Q: The target is a DUF7683 domain-containing protein from Pseudomonas: MTVFRAGKAPLKFEIHGAPTNSDDAVFETKLPTLTTEMLMPIMDWQSEADAVHSYLLTQEQASAIERLTAIPLPKDLELYISCHC

The starting binder is a nanobody, numbered sequentially along its chain: QVQLQESGGGLVQPGGSLRLSCTASESLPPGYVMGWYRQISGKERELVARINGRGTPIDYSDSVKGRFTITRDNTKNTVYLQMNSLKRGDTAVYYCNALEFIRFKKDNIWGQGTQVTVSS

Predicted complex (target, then binder):
């Protein structure tokens, strides 16, 4: 709790993509309709506290997010989901 | 600063097995990806296997699929690489890696490496 103020505002999520052989992201998309509740089963998070970290997506997780959001995601990049609280 | 300590390397005959271990000096947040990379002499460092914070493998290189298994024990802050059916082409320095994506970049922590030599 103390890292963030006890917030009532929902978390906002985004995805960054970086090539396997580079540390720098070359792709970014915001996912304004995606909620923590929608991500919980996809990410297999144990609680909402897990949502504040960044995660490398598996291909299955990325496909599930594409289906939920209708936003295409690059298949040739490593995709990281994070919140910008 | 988190440090990674590898162990378990050594000399083994073709067809043999080794288990590498890598222990983090402190608990890592669940978003950290841990993995093994290797550097074959004269080549660039290459991915071997990666595992997420929940203990689910993310990927294996094609050259090791079916022979190597990555696992993770978060109660010990340790990741393992079980290497079976070793071939001479697996000879390399094996590096443990921990990675977090933060501030729009991959932030990597590397171990010092452990030598694996497959020779008869």
């Amino acid at each position: 709790m103390t890292v963030f103020r006890a917030g009532k505002a929902p978390l906002k999520f985004e995805i960054h993509g970086a090539p396997t052989n580079s540390d720098d992201a070359v792709f970014e998309t915001k996912l304004p309709t995606l909620t923590t509740e929608m991500l919980m089963p996809i990410m297999d998070w144990q609680s909402e506290a897990d949502a504040v970290h960044s995660y490398l997506l598996t291909q299955e997780q990325a496909s599930a997010i594409e289906r939920l959001t209708a936003i295409p995601l690059p298949k040739d990049l490593e995709l990281y989901i994070s919140c910008h609280c | 600063q988190v440090q990674l300590q590898e162990s378990g390397g050594g000399l083994v005959q073709p067809g043999g097995s080794l288990r590498l271990s890598c222990t983090a000096s402190e608990s890592l947040p669940p978003g950290y990806v841990m993995g093994w990379y290797r550097q074959i002499s004269g080549k660039e460092r290459e991915l071997v296997a990666r595992i997420n914070g929940r203990g689910t493998p993310i990927d294996y290189s094609d050259s090791v699929k079916g022979r190597f298994t990555i696992t993770r024990d978060n109660t010990k802050n340790t990741v393992y690489l079980q290497m079976n059916s070793l071939k001479r082409g697996d000879t390399a320095v094996y590096y443990c890696n921990a990675l977090e994506f933060i501030r729009f970049k991959k932030d990597n922590i590397w171990g010092q490496g452990t030598q694996v030599t497959v020779s008869s």

All structures and binding outcomes here are computed rather than measured.

The first candidate combines Gly31Ser, Arg50Ser and Phe101Leu. In CDR1, Gly31 grazes the target's His53, Ser54 and Tyr55. In CDR2, Arg50 forms a salt bridge with target Glu78. In CDR3, Phe101 rests against target His16, Ala25 and Tyr80 and makes a backbone hydrogen bond to Ser54. What would you expect?

A: Expect much weaker binding, with no reliable docking. Losing the charge pair or the aromatic ring could matter, but the edits cannot be separated. The starting design remains the baseline.

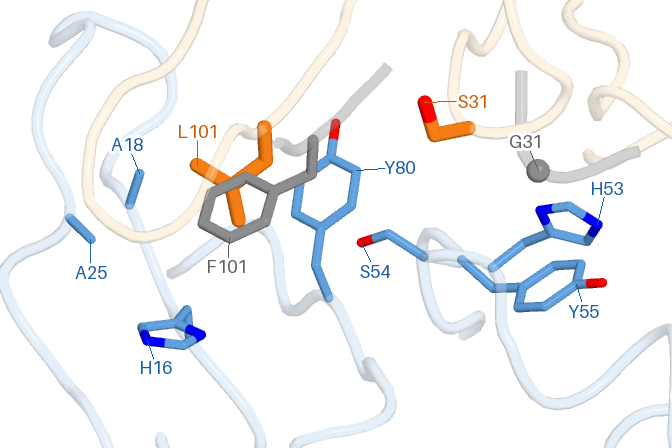
Phe101Leu and Gly31Ser near target His16, His53 and Tyr80, with old side chains gray, new ones orange and target residues blue. Throughout, dashed lines are the polar contacts of just the one model drawn; the text counts only contacts that most of the models share.

Q: Phe104, in CDR3, leans on the target's His16. True or false: Phe104Gly would favor binding.

A: True, as predicted. Gly104 forms a backbone-to-backbone hydrogen bond with target Ala25, and the binder's Pro29 and Pro30 gain contacts with target His53 and Tyr55, respectively. Removing the bulky ring probably lets the loop settle closer. Phe104Gly joins the baseline.

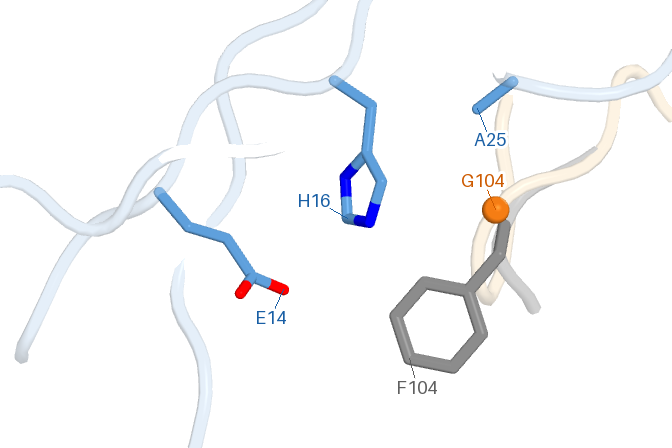
Phe104Gly beside target Glu14, His16 and Ala25.

Q: Pro30, in CDR1, lies against the target's His53 and Tyr55. Does the Pro30Ala candidate hold on as well as the baseline?

A: No, it is predicted to hold on less well. Alanine only brushes those residues. Proline's ring probably supplies both a surface for the aromatic side chains and stiffness for the loop. Pro30 stays.

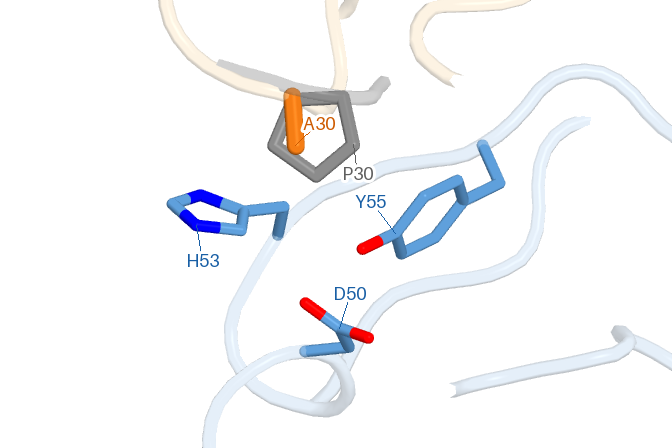
Pro30Ala beside target Asp50, His53 and Tyr55.

Q: Gly104 has its backbone bond to target Ala25. Is Gly104Asn likely to be harmful?

A: No, it is predicted to be about neutral. Asparagine keeps the bond, suggesting that the main chain does the work and glycine is not essential. The baseline keeps Gly104.

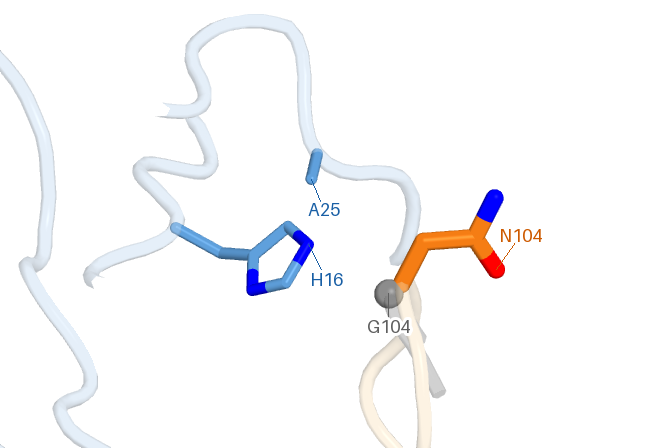
Gly104Asn beside target His16 and Ala25.

Q: Next come Arg50Tyr, Leu99Glu and Lys106Pro. Arg50 pairs with target Glu78, and CDR3's Leu99 touches target Tyr80. Lys106, also in CDR3, hydrogen-bonds to the target backbone at Pro19, Thr20, Ser22 and Asp23, contacts Tyr80 and forms a salt bridge with Glu78. Does binding get worse or better?

A: Much worse, most likely, and the model finds no dependable binding position. Both positive partners of target Glu78 disappear while a negative charge arrives, a plausible cause, though no edit is isolated. None is kept.

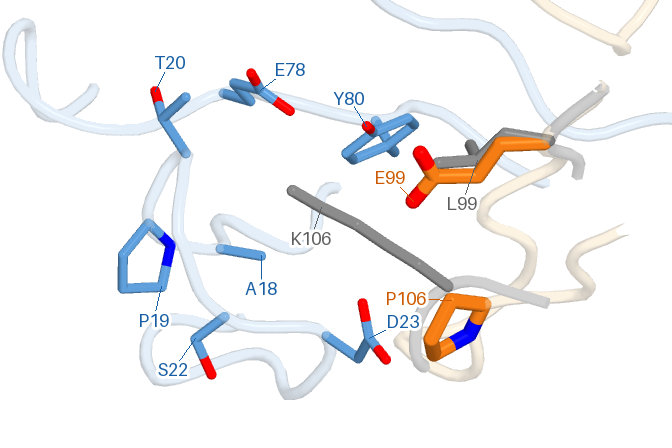
Lys106Pro and Leu99Glu, laid onto the earlier design's pose, near target Asp23, Glu78 and Tyr80.

Q: Gly31 skims target Ser54 and Tyr55, while Arg50 and Lys106 both pair with target Glu78. What would you expect from Gly31Val, Arg50Tyr and Lys106His together?

A: Expect far weaker binding, again without a trustworthy pose. Histidine is shorter than lysine and mostly uncharged, so it probably cannot replace it, though the other edits may contribute. The baseline stands.

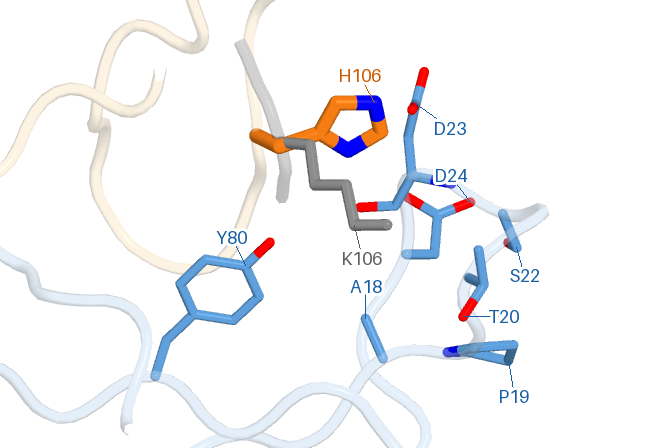
Lys106His, laid onto the earlier design's pose, near target Pro19, Ser22, Asp23 and Tyr80.

Q: Asn108, in CDR3, makes only faint contact with the target's Asp23 in the baseline. True or false: Asn108His would favor binding.

A: True, according to the prediction. His108 hydrogen-bonds to that aspartate, and the binder's Lys105 gains a salt bridge with target Asp24. The ring may place a hydrogen-bond donor better against this acidic loop. Asn108His is carried forward.

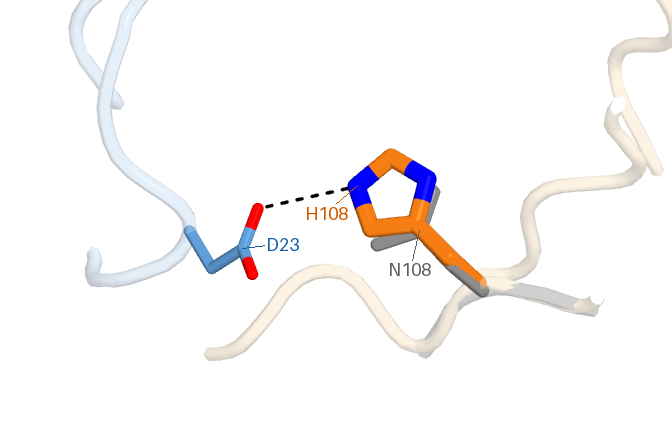
Asn108His beside target Asp23.

Q: Now take Arg54Gln, Ile58Asn and Leu99Val. In CDR2, Arg54 has a salt bridge and a hydrogen bond with target Asp44, and Ile58 touches target Leu56. Leu99 meets target Tyr80. Does this candidate hold on as well?

A: No, its predicted hold is far weaker. Gln54 merely grazes the region around target Asp44, Asn58 still meets target Leu56, and Val99 has no consistent contact. Lost charge and shorter reach are both plausible causes. The edits are dropped.

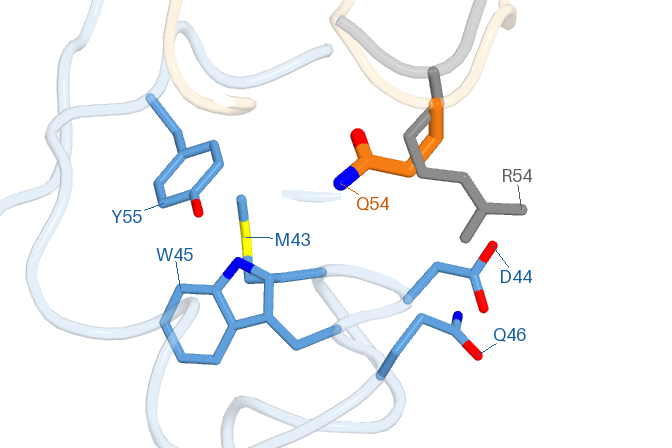
Arg54Gln near target Met43, Asp44, Trp45 and Tyr55.

Q: Phe101 sits against target His16 and Tyr80, with a backbone bond to Ser54. Is Phe101Tyr likely to be harmful?

A: Yes, likely very harmful. Tyrosine keeps the Ser54 and Tyr80 contacts, reaches target Leu56 and hydrogen-bonds to target Glu78, but leaves His16. The binder's Leu99 loses target Tyr80, and its Asp59 comes close to the like-charged Glu78. Accommodating the hydroxyl seems to shift the interface at a cost the new bond cannot repay. Phe101 stays.

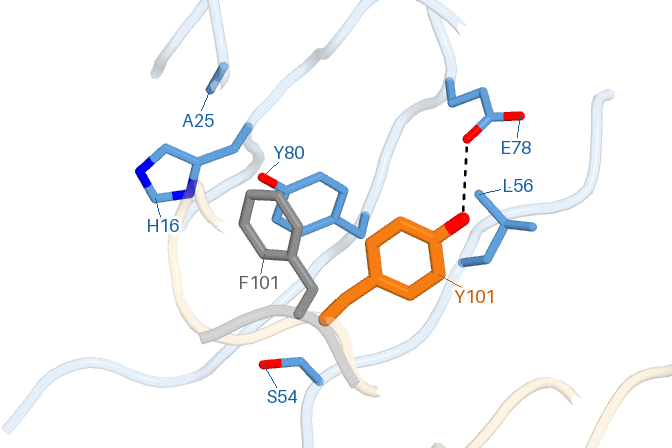
Phe101Tyr among target His16, Leu56, Glu78 and Tyr80.

Q: Ile58 rests against the target's Leu56. Does binding get worse or better with Ile58Leu?

A: Most likely neither. Leucine makes the same contact, so either hydrophobic shape appears to serve. The baseline is unchanged.

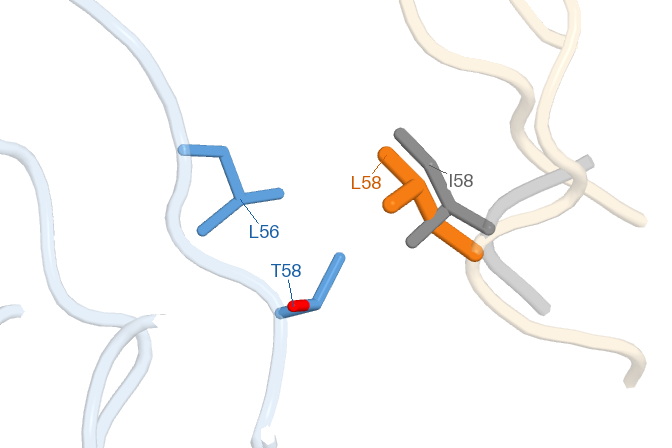
Ile58Leu beside target Leu56 and Thr58.

Q: Lys106 bonds to the backbone of the target loop from Pro19 to Asp23, touches Tyr80 and pairs with Glu78. What would you expect from Lys106Met alone?

A: Expect much weaker binding. Methionine still lies against target Asp23 and Tyr80, but the hydrogen bonds and salt bridge vanish. Since it roughly mimics lysine's carbon chain, the charged tip is probably what counts. Lys106 stays.

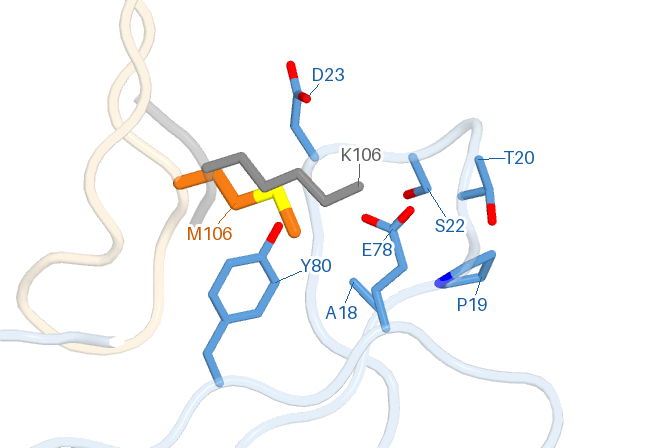
Lys106Met near target Pro19, Asp23, Glu78 and Tyr80.

Q: Take the same lysine, between that target loop and Glu78. True or false: Lys106Phe would favor binding.

A: False; it is predicted to disfavor binding strongly, and no convincing complex emerges. A rigid ring cannot supply lysine's polar bonds and may also crowd the site. It is discarded.

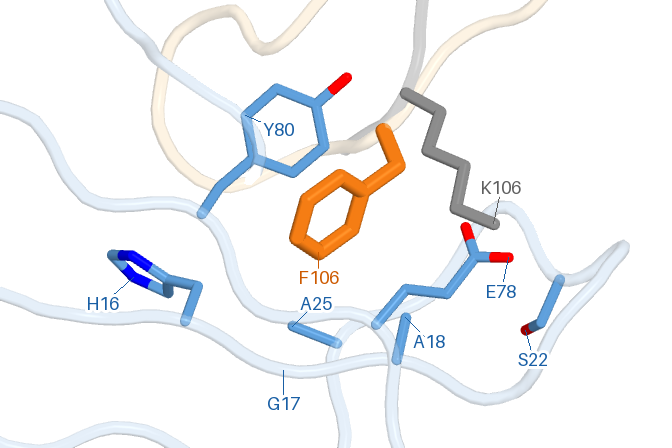
Lys106Phe near target Ala18, Ser22, Glu78 and Tyr80.

Q: With Lys106Ile replacing that lysine and its links to the target loop and Glu78, does the candidate hold on as well?

A: No, far less well in the prediction. Isoleucine keeps the main-chain bond to target Asp23 and touches Tyr80, but loses the other hydrogen bonds and the salt bridge. Hydrophobic contact again seems a poor substitute for charge, and the baseline stands.

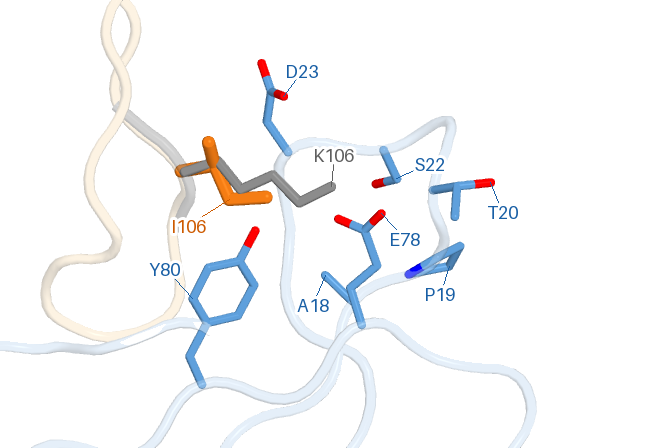
Lys106Ile near target Pro19, Asp23, Glu78 and Tyr80.

Q: Gly31 lightly touches target His53, Ser54 and Tyr55. Is Gly31Thr likely to be harmful?

A: Yes, the predicted harm is large. Threonine settles against target His53, while the binder's Pro29 and Pro30 both lose that residue. A side chain here may displace its neighbors or alter a bend that glycine allows. Gly31 stays.

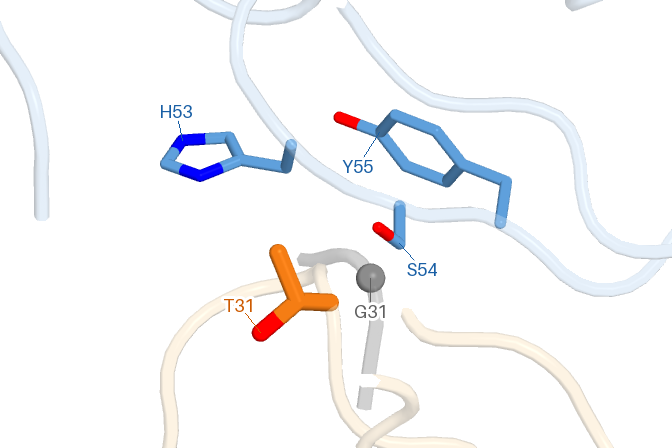
Gly31Thr beside target His53, Ser54 and Tyr55.

Q: Pro29 and Pro30 both meet target His53, and Arg50 pairs with target Glu78. Does binding get worse or better with Pro29Asn, Pro30His and Arg50Tyr?

A: Far worse, most likely, with no credible docked arrangement. CDR1 may loosen just as a salt bridge is removed, but the blame cannot be divided. None of these is kept.

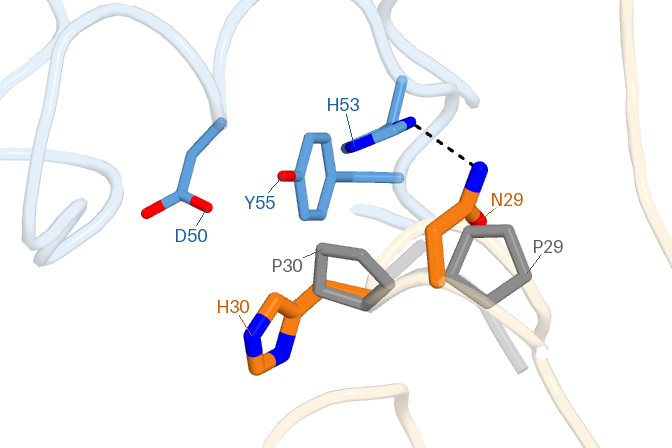
Pro30His and Pro29Asn near target Asp50, His53 and Tyr55.

Q: Pro30 touches target His53, Arg50 pairs with target Glu78, and Phe101 meets target His16, Ser54 and Tyr80. What would you expect from Pro30Leu, Arg50Asn and Phe101His?

A: Expect much weaker binding and an uncertain placement. Other single edits at Pro30 and Phe101 already lower predicted binding, so several losses may add up. The baseline remains.

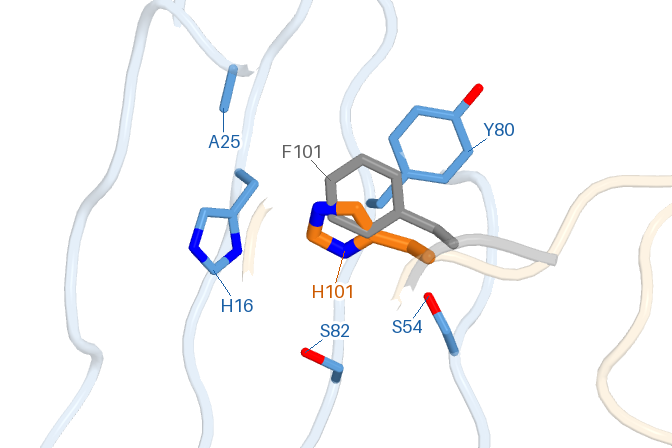
Phe101His near target His16, Ser54 and Tyr80.

Q: Phe101 contacts target His16 and Tyr80, Gly104 bonds to target Ala25, and Lys106 links the target's Pro19 loop with Glu78. True or false: Phe101Tyr, Gly104Met and Lys106Asn together would favor binding.

A: False; predicted binding falls sharply. Tyr101 hydrogen-bonds to target Glu78, and Met104 touches target His16 but loses the Ala25 bond. Asn106 bonds to target Asp23 and Tyr80 without the salt bridge. Phe101Tyr and replacements of Lys106 fare badly alone, so methionine's share is unknown. All are dropped.

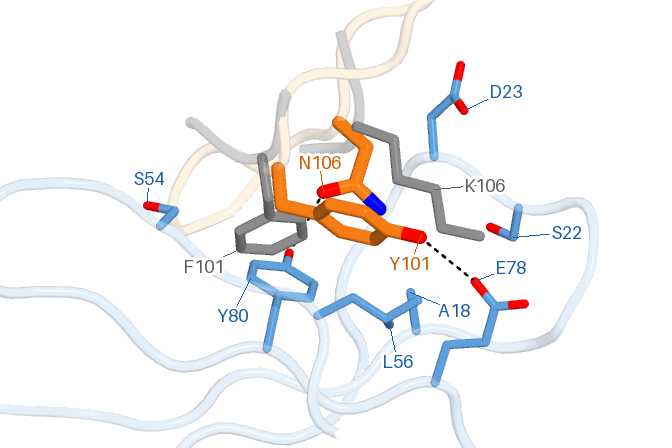
Lys106Asn and Phe101Tyr near target Asp23, Leu56, Glu78 and Tyr80.

Q: Leu99 lies against the target's Tyr80. Does the Leu99Asn candidate hold on as well?

A: No, it is predicted to hold on much less well. Asparagine hardly reaches the tyrosine, and probably offers neither leucine's hydrophobic surface nor the length for a hydrogen bond. The edit is not kept.

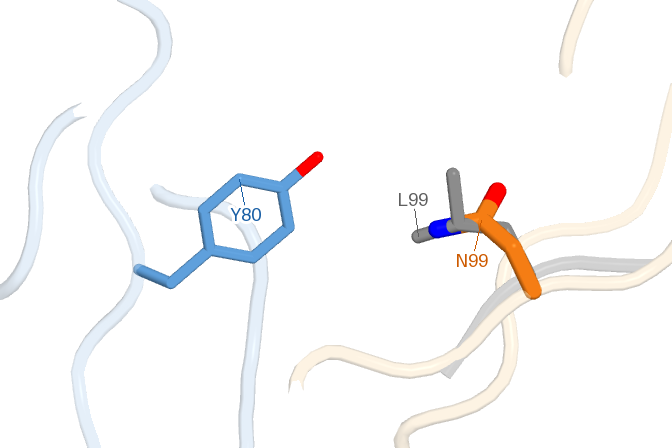
Leu99Asn beside target Tyr80.

Q: Ile58 touches target Leu56, Leu99 touches target Tyr80, and CDR3's Asp107 has no lasting target contact. Is combining Ile58Leu, Leu99Gln and Asp107Tyr likely to be harmful?

A: No, likely beneficial. Leu58 keeps its contact, Gln99 hydrogen-bonds to target Tyr80, and Tyr107 still has no regular partner. Glutamine's extra length may succeed where asparagine falls short, and removing Asp107's charge may help near an acidic surface. Ile58Leu alone is about neutral, but neither other edit is isolated. All three enter the baseline.

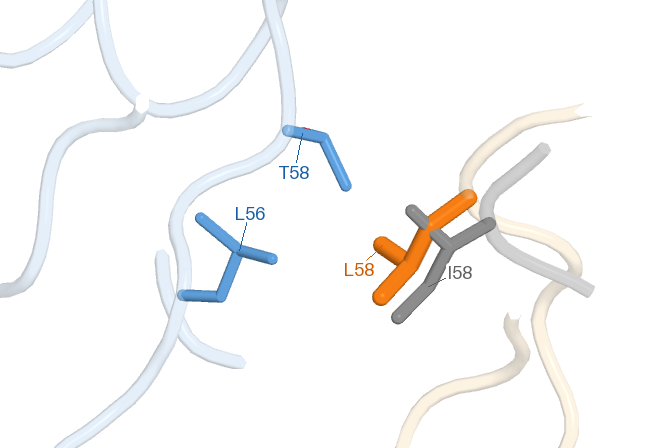
Ile58Leu beside target Leu56 and Thr58.

Q: Which design is best overall?

A: That last candidate, carrying Ile58Leu, Leu99Gln, Phe104Gly, Asp107Tyr and Asn108His. Its interface is modelled with confidence, and its predicted binding is far better than the start's.

Its sequence is: QVQLQESGGGLVQPGGSLRLSCTASESLPPGYVMGWYRQISGKERELVARINGRGTPLDYSDSVKGRFTITRDNTKNTVYLQMNSLKRGDTAVYYCNAQEFIRGKKYHIWGQGTQVTVSS

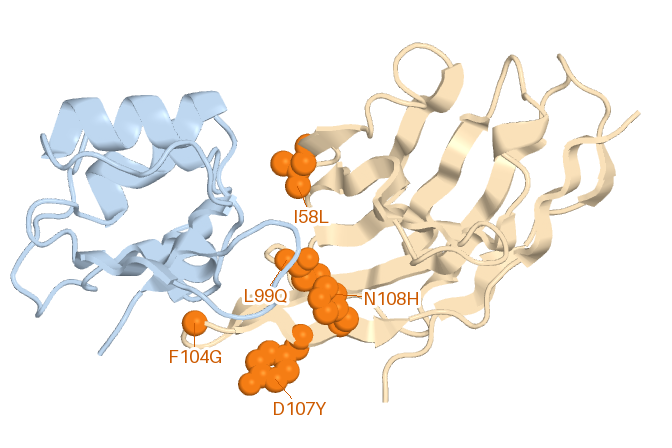
The whole final complex, with the target pale blue, the binder pale orange and side chains that differ from the start as orange spheres.

Q: What does this target want from a binder?

A: The predictions favor positive charges and hydrogen-bond donors facing its acidic residues. The clearest case is the binder's Lys106, which ties target Glu78 to the backbone around Pro19 and Ser22. Binder Lys105 and His108 serve target Asp24 and Asp23. Arg50, facing target Glu78, and Arg54, facing target Asp44, also look worth keeping, though neither is edited alone.

Around target Tyr80, they favor phenylalanine at binder position 101 and enough reach at 99: leucine, or glutamine in the final combination. Position 104 suits glycine or asparagine, which let the backbone meet target Ala25. Near target His53, keep the binder's Pro30 and Gly31, and against target Leu56, either isoleucine or leucine serves at 58.

The predictions disfavor an uncharged residue at 106, a hydroxyl on the ring at 101, asparagine at 99, phenylalanine at 104 and threonine at 31. A new contact seems to help only when it leaves the important existing ones in place.